# Nanobody binding to a Micrococcaceae carboxyltransferase domain-containing protein

Target, a carboxyltransferase domain-containing protein from Micrococcaceae: MARNLGTLPLNGNTFPFSPTFTVVNVGSTAVRAIVSGADKMAVRKRVRALAQVLSTYDVPGLIRVVPTHDSLLVEFDPSLIEAPTLKRLVRLGDALASGP

Starting nanobody, numbered sequentially along the chain: QVQLVETGGGLVQPGGSLRLSCTASGFTSDDSISNWVRQAPGKGLEWLSSIIEFVNSTTYADSVKGRFTISRDNAKNTLYLQMNSLQPDDTAVYFCARIDLIDEDSSRFYWGQGTQVTVSS

Backbone model:
Amino acid sequence: MARNLGTLPLNGNTFPFSPTFTVVNVGSTAVRAIVSGADKMAVRKRVRALAQVLSTYDVPGLIRVVPTHDSLLVEFDPSLIEAPTLKRLVRLGDALASGP
Amino acid sequence: QVQLVETGGGLVQPGGSLRLSCTASGFTSDDSISNWVRQAPGKGLEWLSSIIEFVNSTTYADSVKGRFTISRDNAKNTLYLQMNSLQPDDTAVYFCARIDLIDEDSSRFYWGQGTQVTVSS
């Protein structure tokens, strides 16, 4: 089911990233998005939502998305997409999946 | 002063087509994802389509795949939604929405005022 976005903002709003989300390099061909938090159900839901959003993308060089309980490994082809670009994509995916 | 302005809505017969436009102004970041979302009378918001400009990727909800096409004209800073084979249940207010990365700690959601699309004979 599509996420219910609720009431639209009347003015432009800033929606900050959660401070419990980081994206780190794993070797030269992967990055890992790490979600922290005391509520393990919320952590797992956030990981699953991000994985779902990223799975819909058709981005050259994005190879595979592998979720765990509290992280998401994203494998890529460095000849087609650079790690900094992939990290930006992952952060936007999280904002879309977890935003209002 | 950032703004998103939707245009192109109107009344159309079933089977018809419309192209919606969303003109963006005042934005300084290219690290963004642009979206179309709609709200039918008495319903919640439904995401339709996204475009991620810096990786040239588009994605669609199953309900509109094959009928709707998202695109962008960077020179005009304008997002489009081409809607074909419209049916009465496509009747809704259509919004463009944009997410920008501000820094490592924040993003920003922006919404336009919406444009009404009515599909009726």

All structures and binding changes here are computed predictions, not laboratory measurements.

## CDR1 and CDR2 near target Leu96

What does I33M, in the binder's CDR1, do? It is predicted to boost binding greatly. Ile33 only grazes target Tyr57, Leu92 and Leu96, whereas Met33 nestles against them, probably because its longer, flexible chain reaches this hydrophobic patch more easily. Binder Phe109 also gains target Ala95, while binder Asp31 loses its packing against target Arg88. This mutant becomes the parent, the design on which further swaps are made.

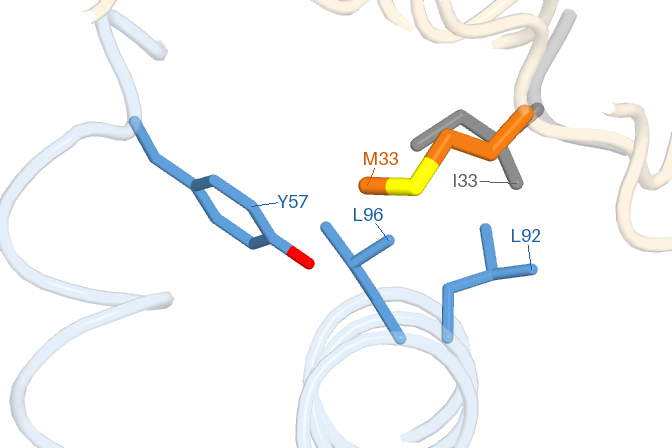
I33M beside target Tyr57, Leu92 and Leu96, with the old side chain gray, the new one orange and target residues blue. The close-ups each come from a single predicted structure, whose polar contacts are dashed; only those that persist from model to model count as bonds in the text.

How does M33L compare at the same position? The mutant is less likely to bind, by the model. Leucine keeps target Leu92 and Leu96 but loses Tyr57, and binder Phe54 loses target Leu89. Since both branched residues trail methionine, reach and shape seem to matter beyond hydrophobicity. Met33 stays.

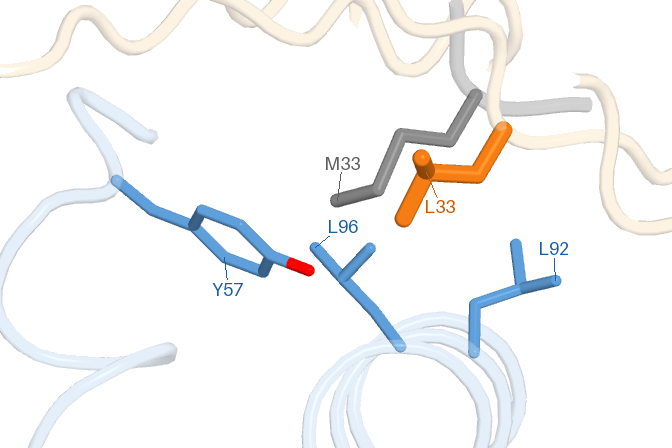
M33L with target Tyr57, Leu92 and Leu96.

What follows from S50Q in CDR2? Predicted binding diminishes. Ser50 brushes target Leu96; glutamine instead lies against target Tyr57, and binder Phe109 loses target Ala95. A larger polar group may be awkward beside this hydrophobic patch, even when it adds contact. The parent keeps serine.

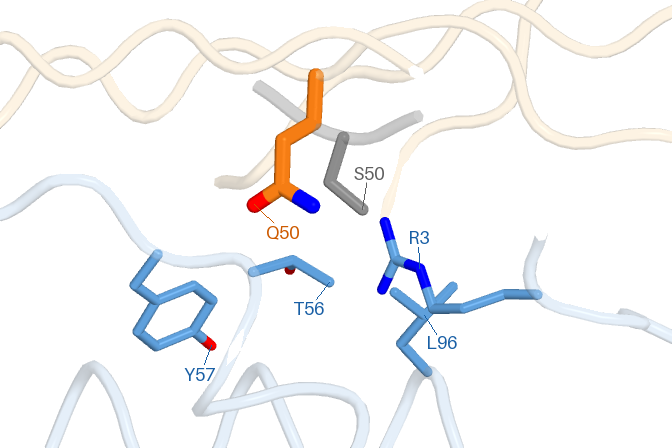
S50Q among target Arg3, Thr56, Tyr57 and Leu96.

## CDR3 between the target's loop and helix

What happens when D105Y puts an aromatic ring in CDR3? Predicted binding stays about the same. Asp105 skims target Phe17 and Arg91, while Tyr105 forms a backbone-to-backbone hydrogen bond with Phe17, a bond that needs no ring. Binder Arg108 loses its packing against target Thr14. The swap is not kept.

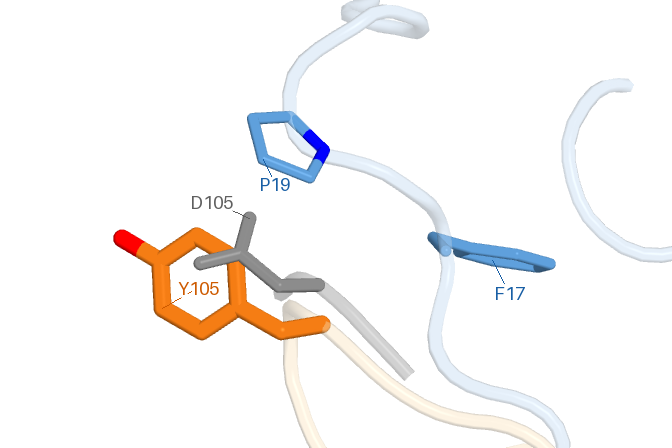
D105Y near target Phe17 and Pro19.

How does the CDR3 pair L101T/R108F fare? It is predicted to diminish binding sharply. Leu101 rests against Arg88, Arg91 and Leu92 on the target's helix, which threonine hardly reaches. Phe108 gives up arginine's hydrogen bond and packing with target Thr14 and merely brushes Phe15. Binder Asp103 also loses a backbone hydrogen bond to target Arg91. Either swap could be responsible, and both are dropped.

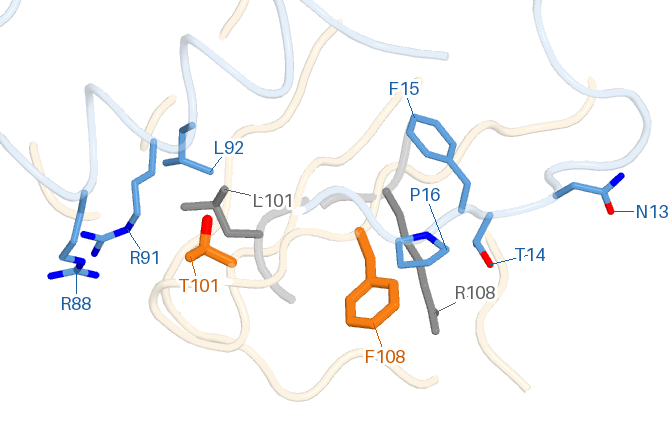
L101T/R108F with target Thr14, Phe15, Arg88, Arg91 and Leu92.

And L101H alone? By the model, this mutant is far less likely to bind. Histidine retains target Arg88 and Leu92 but not Arg91, and binder Asp103 again loses its bond to that arginine. Leucine, which stays, probably fits the hydrocarbon stems of the arginines better than a flat, polar ring does.

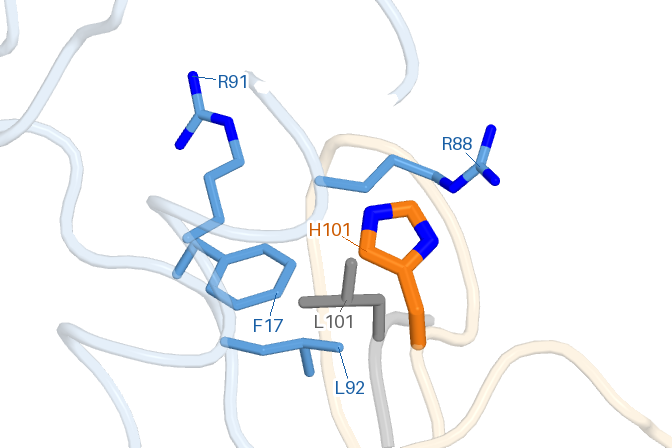
L101H beside target Phe17, Arg88, Arg91 and Leu92.

## The CDR2 and CDR3 contact patches

What comes of F54W/E104I, spanning CDR2 and CDR3? The model expects diminished binding. Trp54 covers the same target residues as phenylalanine: Thr85, Arg88, Leu89 and Leu92. Ile104 lacks the backbone hydrogen bond that Glu104 makes with target Arg91, and binder Arg108 loses packing against target Thr14. The cost cannot be assigned to one swap, and the parent stands.

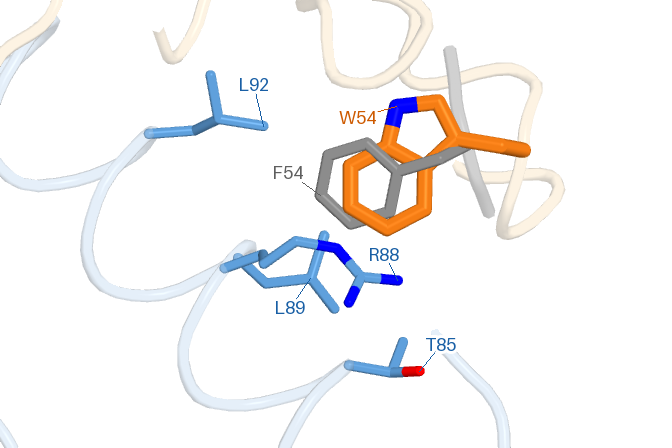
F54W against target Thr85, Arg88, Leu89 and Leu92.

What does I52L, an exchange of isomers in CDR2, bring? Binding becomes less likely in the model. Both side chains sit against target Tyr57 and Leu89, so the contacts do not explain the difference. Ile52 is retained.

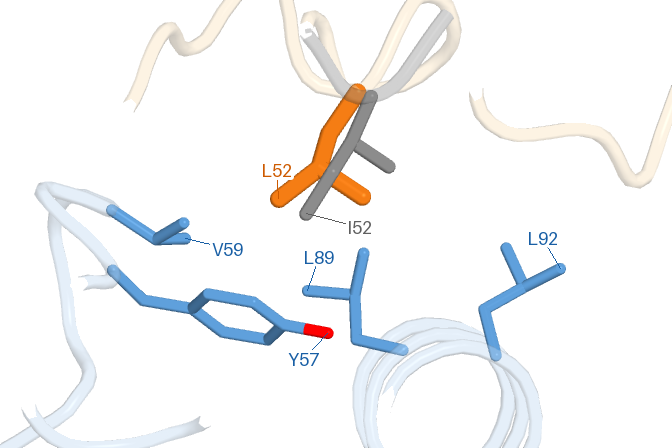
I52L with target Tyr57, Val59, Leu89 and Leu92.

How does CDR3 respond to E104V/F109N? The pair is predicted to diminish binding. Val104 preserves the backbone hydrogen bond to target Arg91. Phe109, however, fits against target Phe15, Ala95, Gly99 and Pro100, and asparagine makes only glancing contacts. Losing a ring from this nonpolar site is a plausible cause, though the swaps are not separated. Neither is kept.

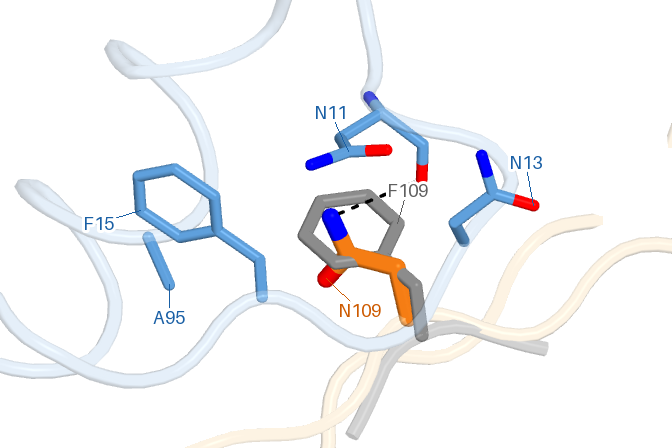
F109N near target Asn11, Asn13, Phe15 and Ala95, with the old binder laid onto the new pose.

What if CDR2 takes I52Y/F54I/S57N together? This mutant is less likely to bind, by the model. Tyr52 adds a hydrogen bond to target Tyr57 and contact with Leu92. Asn57 keeps serine's bond to the backbone of target Asp58 and gains Val59. But Ile54 holds only target Leu89, and binder Met33 loses target Tyr57. The gains apparently fail to offset the losses, so the parent is unchanged.

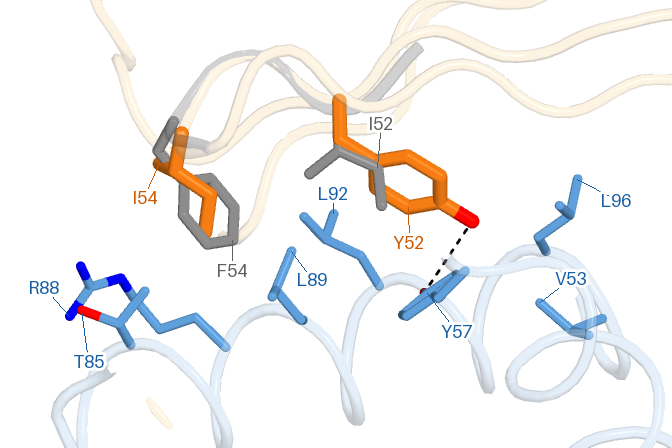
I52Y/F54I among target Tyr57, Thr85, Arg88, Leu89 and Leu92.

What is the effect of S32M/L101Q, in CDR1 and CDR3? Predicted binding diminishes steeply. In the parent, Ser32 grazes target Leu92 and Leu101 lies along the target's helix. The model cannot place the mutant reliably, so its contacts are unknown. The result fits a preference for leucine over more polar residues at 101, although S32M may contribute. Both swaps are discarded.

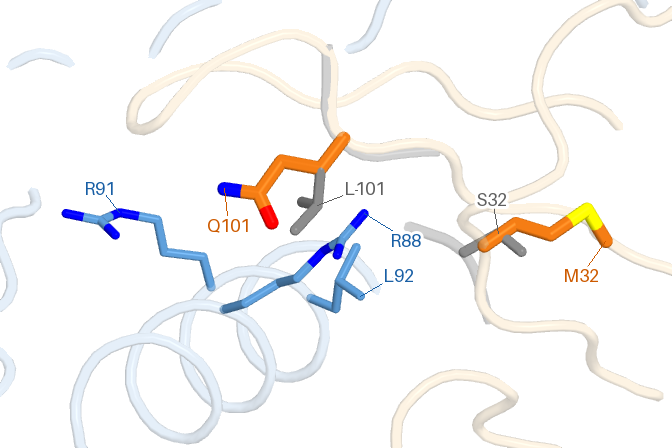
S32M/L101Q with target Arg88, Arg91 and Leu92.

## CDR3 along the target's loops, with CDR1

Where does D105N/R108S/Y110D leave the design? It is about as likely to bind as the parent, by the model. Binder position 105 remains loosely engaged. Ser108 still touches target Thr14 without the hydrogen bond, and Asp110 gives up tyrosine's packing against target Asn11 and Gly12. Elsewhere, binder Trp47 gains target Met1 and binder Met33 loses target Tyr57. These CDR3 positions appear tolerant, but the swaps are not adopted.

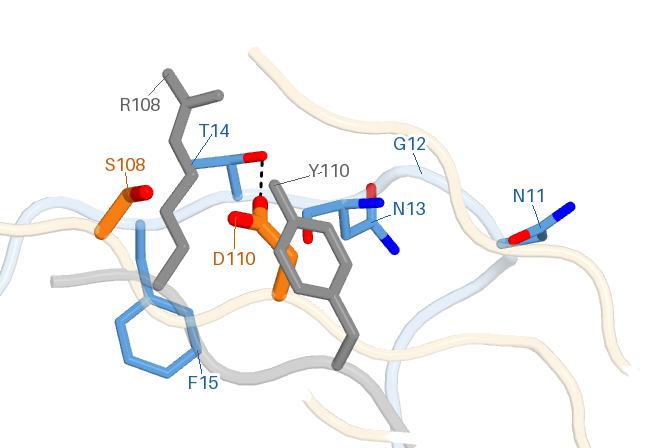
R108S/Y110D along target Asn11 through Phe15.

What does S32N/F109W do? It is predicted to boost binding. Asn32, like serine, only skims target Leu92. Trp109 keeps target Phe15, Gly99 and Pro100, trades Ala95 for Leu96, and forms a backbone-to-backbone hydrogen bond with Gly12. The larger ring may fill this nonpolar site better, though this pair alone cannot establish that. The mutant becomes the parent.

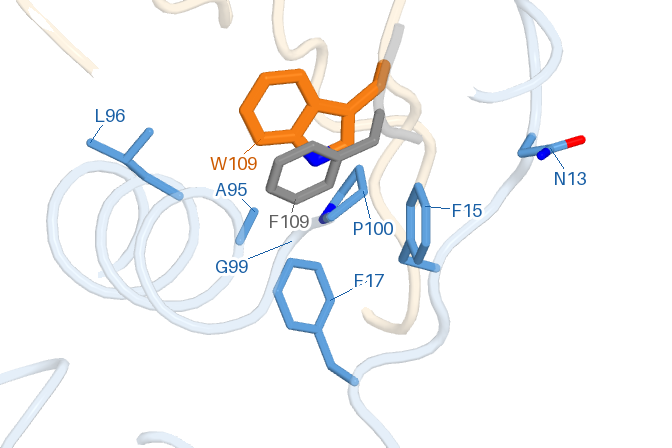
F109W among target Phe15, Ala95, Leu96, Gly99 and Pro100.

How does N35L/D105Y perform on this parent? The model finds it more likely to bind. Leu35 in CDR1 brushes target Leu96 just as asparagine does, and Tyr105 loses the backbone bond to target Phe17. Elsewhere, binder Glu104, Arg108 and Trp111 gain contacts with target Arg91, Thr14 and Pro100, respectively, while binder Met33 loses target Tyr57, and binder Trp109 and Tyr110 lose target Gly12. These mixed changes offer no clear explanation. Both swaps carry forward.

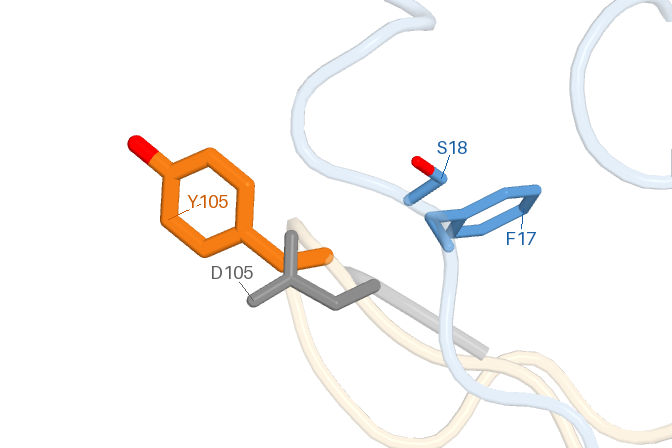
D105Y beside target Phe17 and Ser18.

## CDR1 and CDR2 around target Arg88 and Val59

What results from N32Y/F54V/S107G, one swap in each CDR? Predicted binding is essentially unchanged. Tyr32 still only grazes target Leu92, and Gly107 preserves the backbone bond with target Phe15. Val54 keeps target Thr85 but loses Arg88, Leu89 and Leu92. New contacts may compensate: binder Val55, Ile99 and Tyr105 meet target Val59, Phe15 and Ser18, respectively. The parent remains.

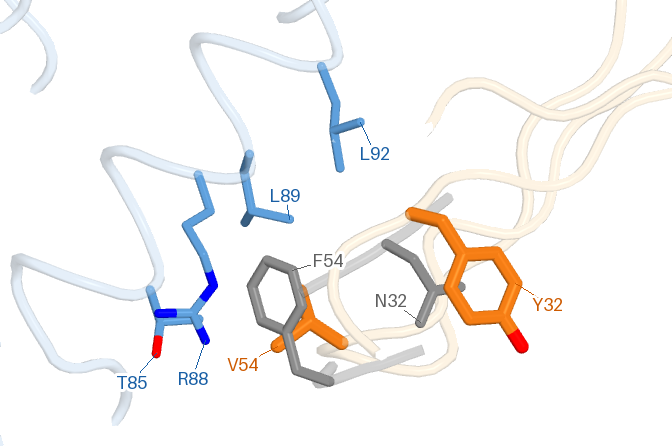
N32Y/F54V with target Thr85, Arg88, Leu89 and Leu92.

What about D31Y/S34M/S57T, across CDR1 and CDR2? Together they boost predicted binding. Tyr31 replaces a salt bridge to target Arg88 with packing, something aromatic rings often do well against arginine. Thr57 trades the hydrogen bond to target Asp58's backbone for contact with Val59, perhaps through its extra methyl group, and binder Val55 joins it there. Position 34 has no stable target contact before or after. No single swap can be credited, and all enter the parent.

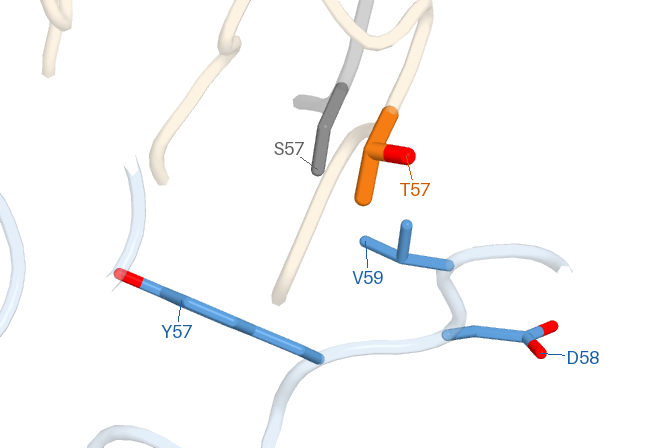
S57T near target Tyr57, Asp58 and Val59.

## CDR3 and CDR1 across the target's face

What does the reversal W109F do by itself? It makes binding less likely, by the model. Tryptophan lies against target Leu96, Gly99 and Pro100. Phenylalanine keeps only Pro100 of these, while gaining target Phe15 and a backbone bond with Asn13; binder Tyr105 loses target Phe17. This isolates a preference for tryptophan, plausibly for its broader surface, and Trp109 stays.

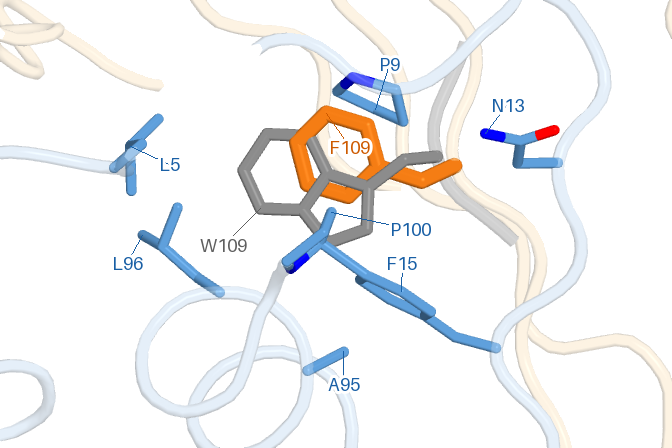
W109F among target Asn13, Phe15, Ala95, Leu96 and Pro100.

And if Y31D/L35N restores two starting residues in CDR1? A large drop in binding is predicted. Asp31 retains packing against target Arg88 and regains the salt bridge, while position 35 still skims target Leu96. The losses lie in the framework, where binder Val37 loses packing against target Leu5, binder Leu45 its backbone bond to that residue, and binder Glu46 its contact with target Ala2. The swaps may alter how the whole nanobody sits, but their shares are unknown. Tyr31 and Leu35 remain.

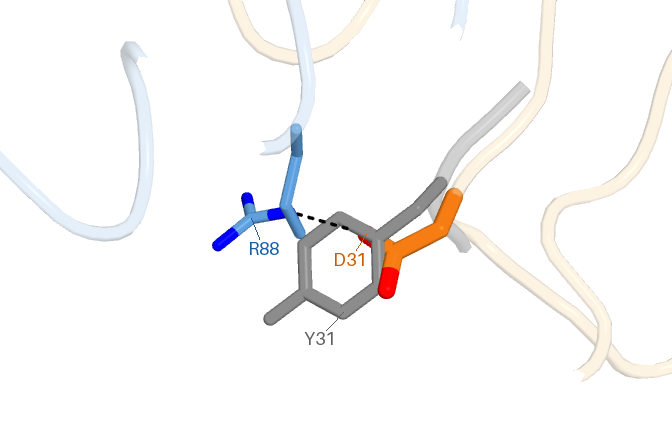
Y31D beside target Arg88.

What does the charge reversal R108D do in CDR3? The model sees about the same likelihood of binding. Arg108 lies along target Gly12, Asn13 and Thr14 and hydrogen-bonds to Thr14; aspartate keeps only the Thr14 packing. The binder's framework also loses some packing against target Ala2, Leu5 and Leu8. As with Ser108 earlier, the positive charge seems dispensable. The parent keeps arginine.

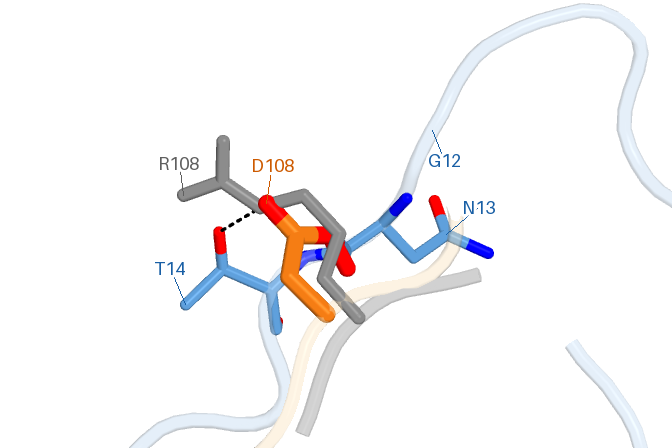
R108D along target Gly12, Asn13 and Thr14.

## The whole interface

The best design carries D31Y/S32N/I33M/S34M/N35L/S57T/D105Y/F109W. By the model, it is far more likely to bind than the starting nanobody, and its interface is predicted with confidence.

Its sequence: QVQLVETGGGLVQPGGSLRLSCTASGFTSDYNMMLWVRQAPGKGLEWLSSIIEFVNTTTYADSVKGRFTISRDNAKNTLYLQMNSLQPDDTAVYFCARIDLIDEYSSRWYWGQGTQVTVSS

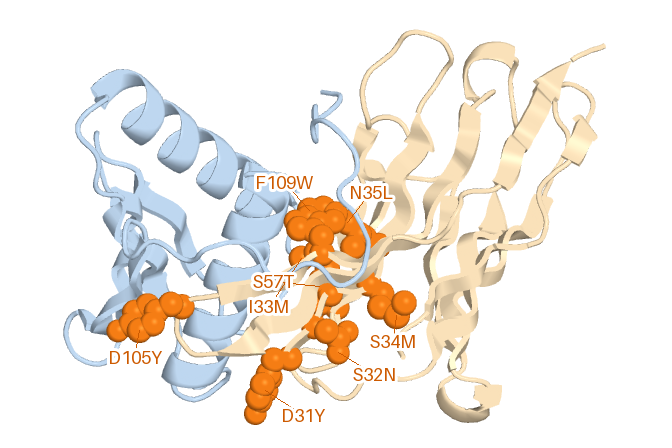
The final complex, with the target pale blue, the binder pale orange and side chains that differ from the start as orange spheres.

The predictions favor well-fitted hydrophobic side chains along the target's helix from Arg88 to Leu96. Single swaps support binder leucine at 101, methionine at 33, isoleucine at 52 and tryptophan at 109, which extends to target Gly99 and Pro100. Binder Tyr31 and Leu35 are favored jointly, while Asn32, Met34 and Thr57 have support only within combinations. Binder Ile99 also meets the helix, and framework residues Val37, Leu45, Trp47, Phe95 and Trp111 cover the target's loop around Leu5 and Leu8, though none of these is varied.

Binder positions 105 and 108 appear tolerant, and 107 and 110 may be too. At 54, phenylalanine covers the helix well, although valine is tolerated in one combination.

Above all, the predictions argue against more polar replacements for binder Leu101 and against restoring Asp31 and Asn35 together. They also disfavor leucine or isoleucine at 33, glutamine at 50, leucine at 52 and smaller residues at 109. On this target, an added hydrogen bond or salt bridge is a less dependable guide to predicted binding than the fit of the nonpolar side chains.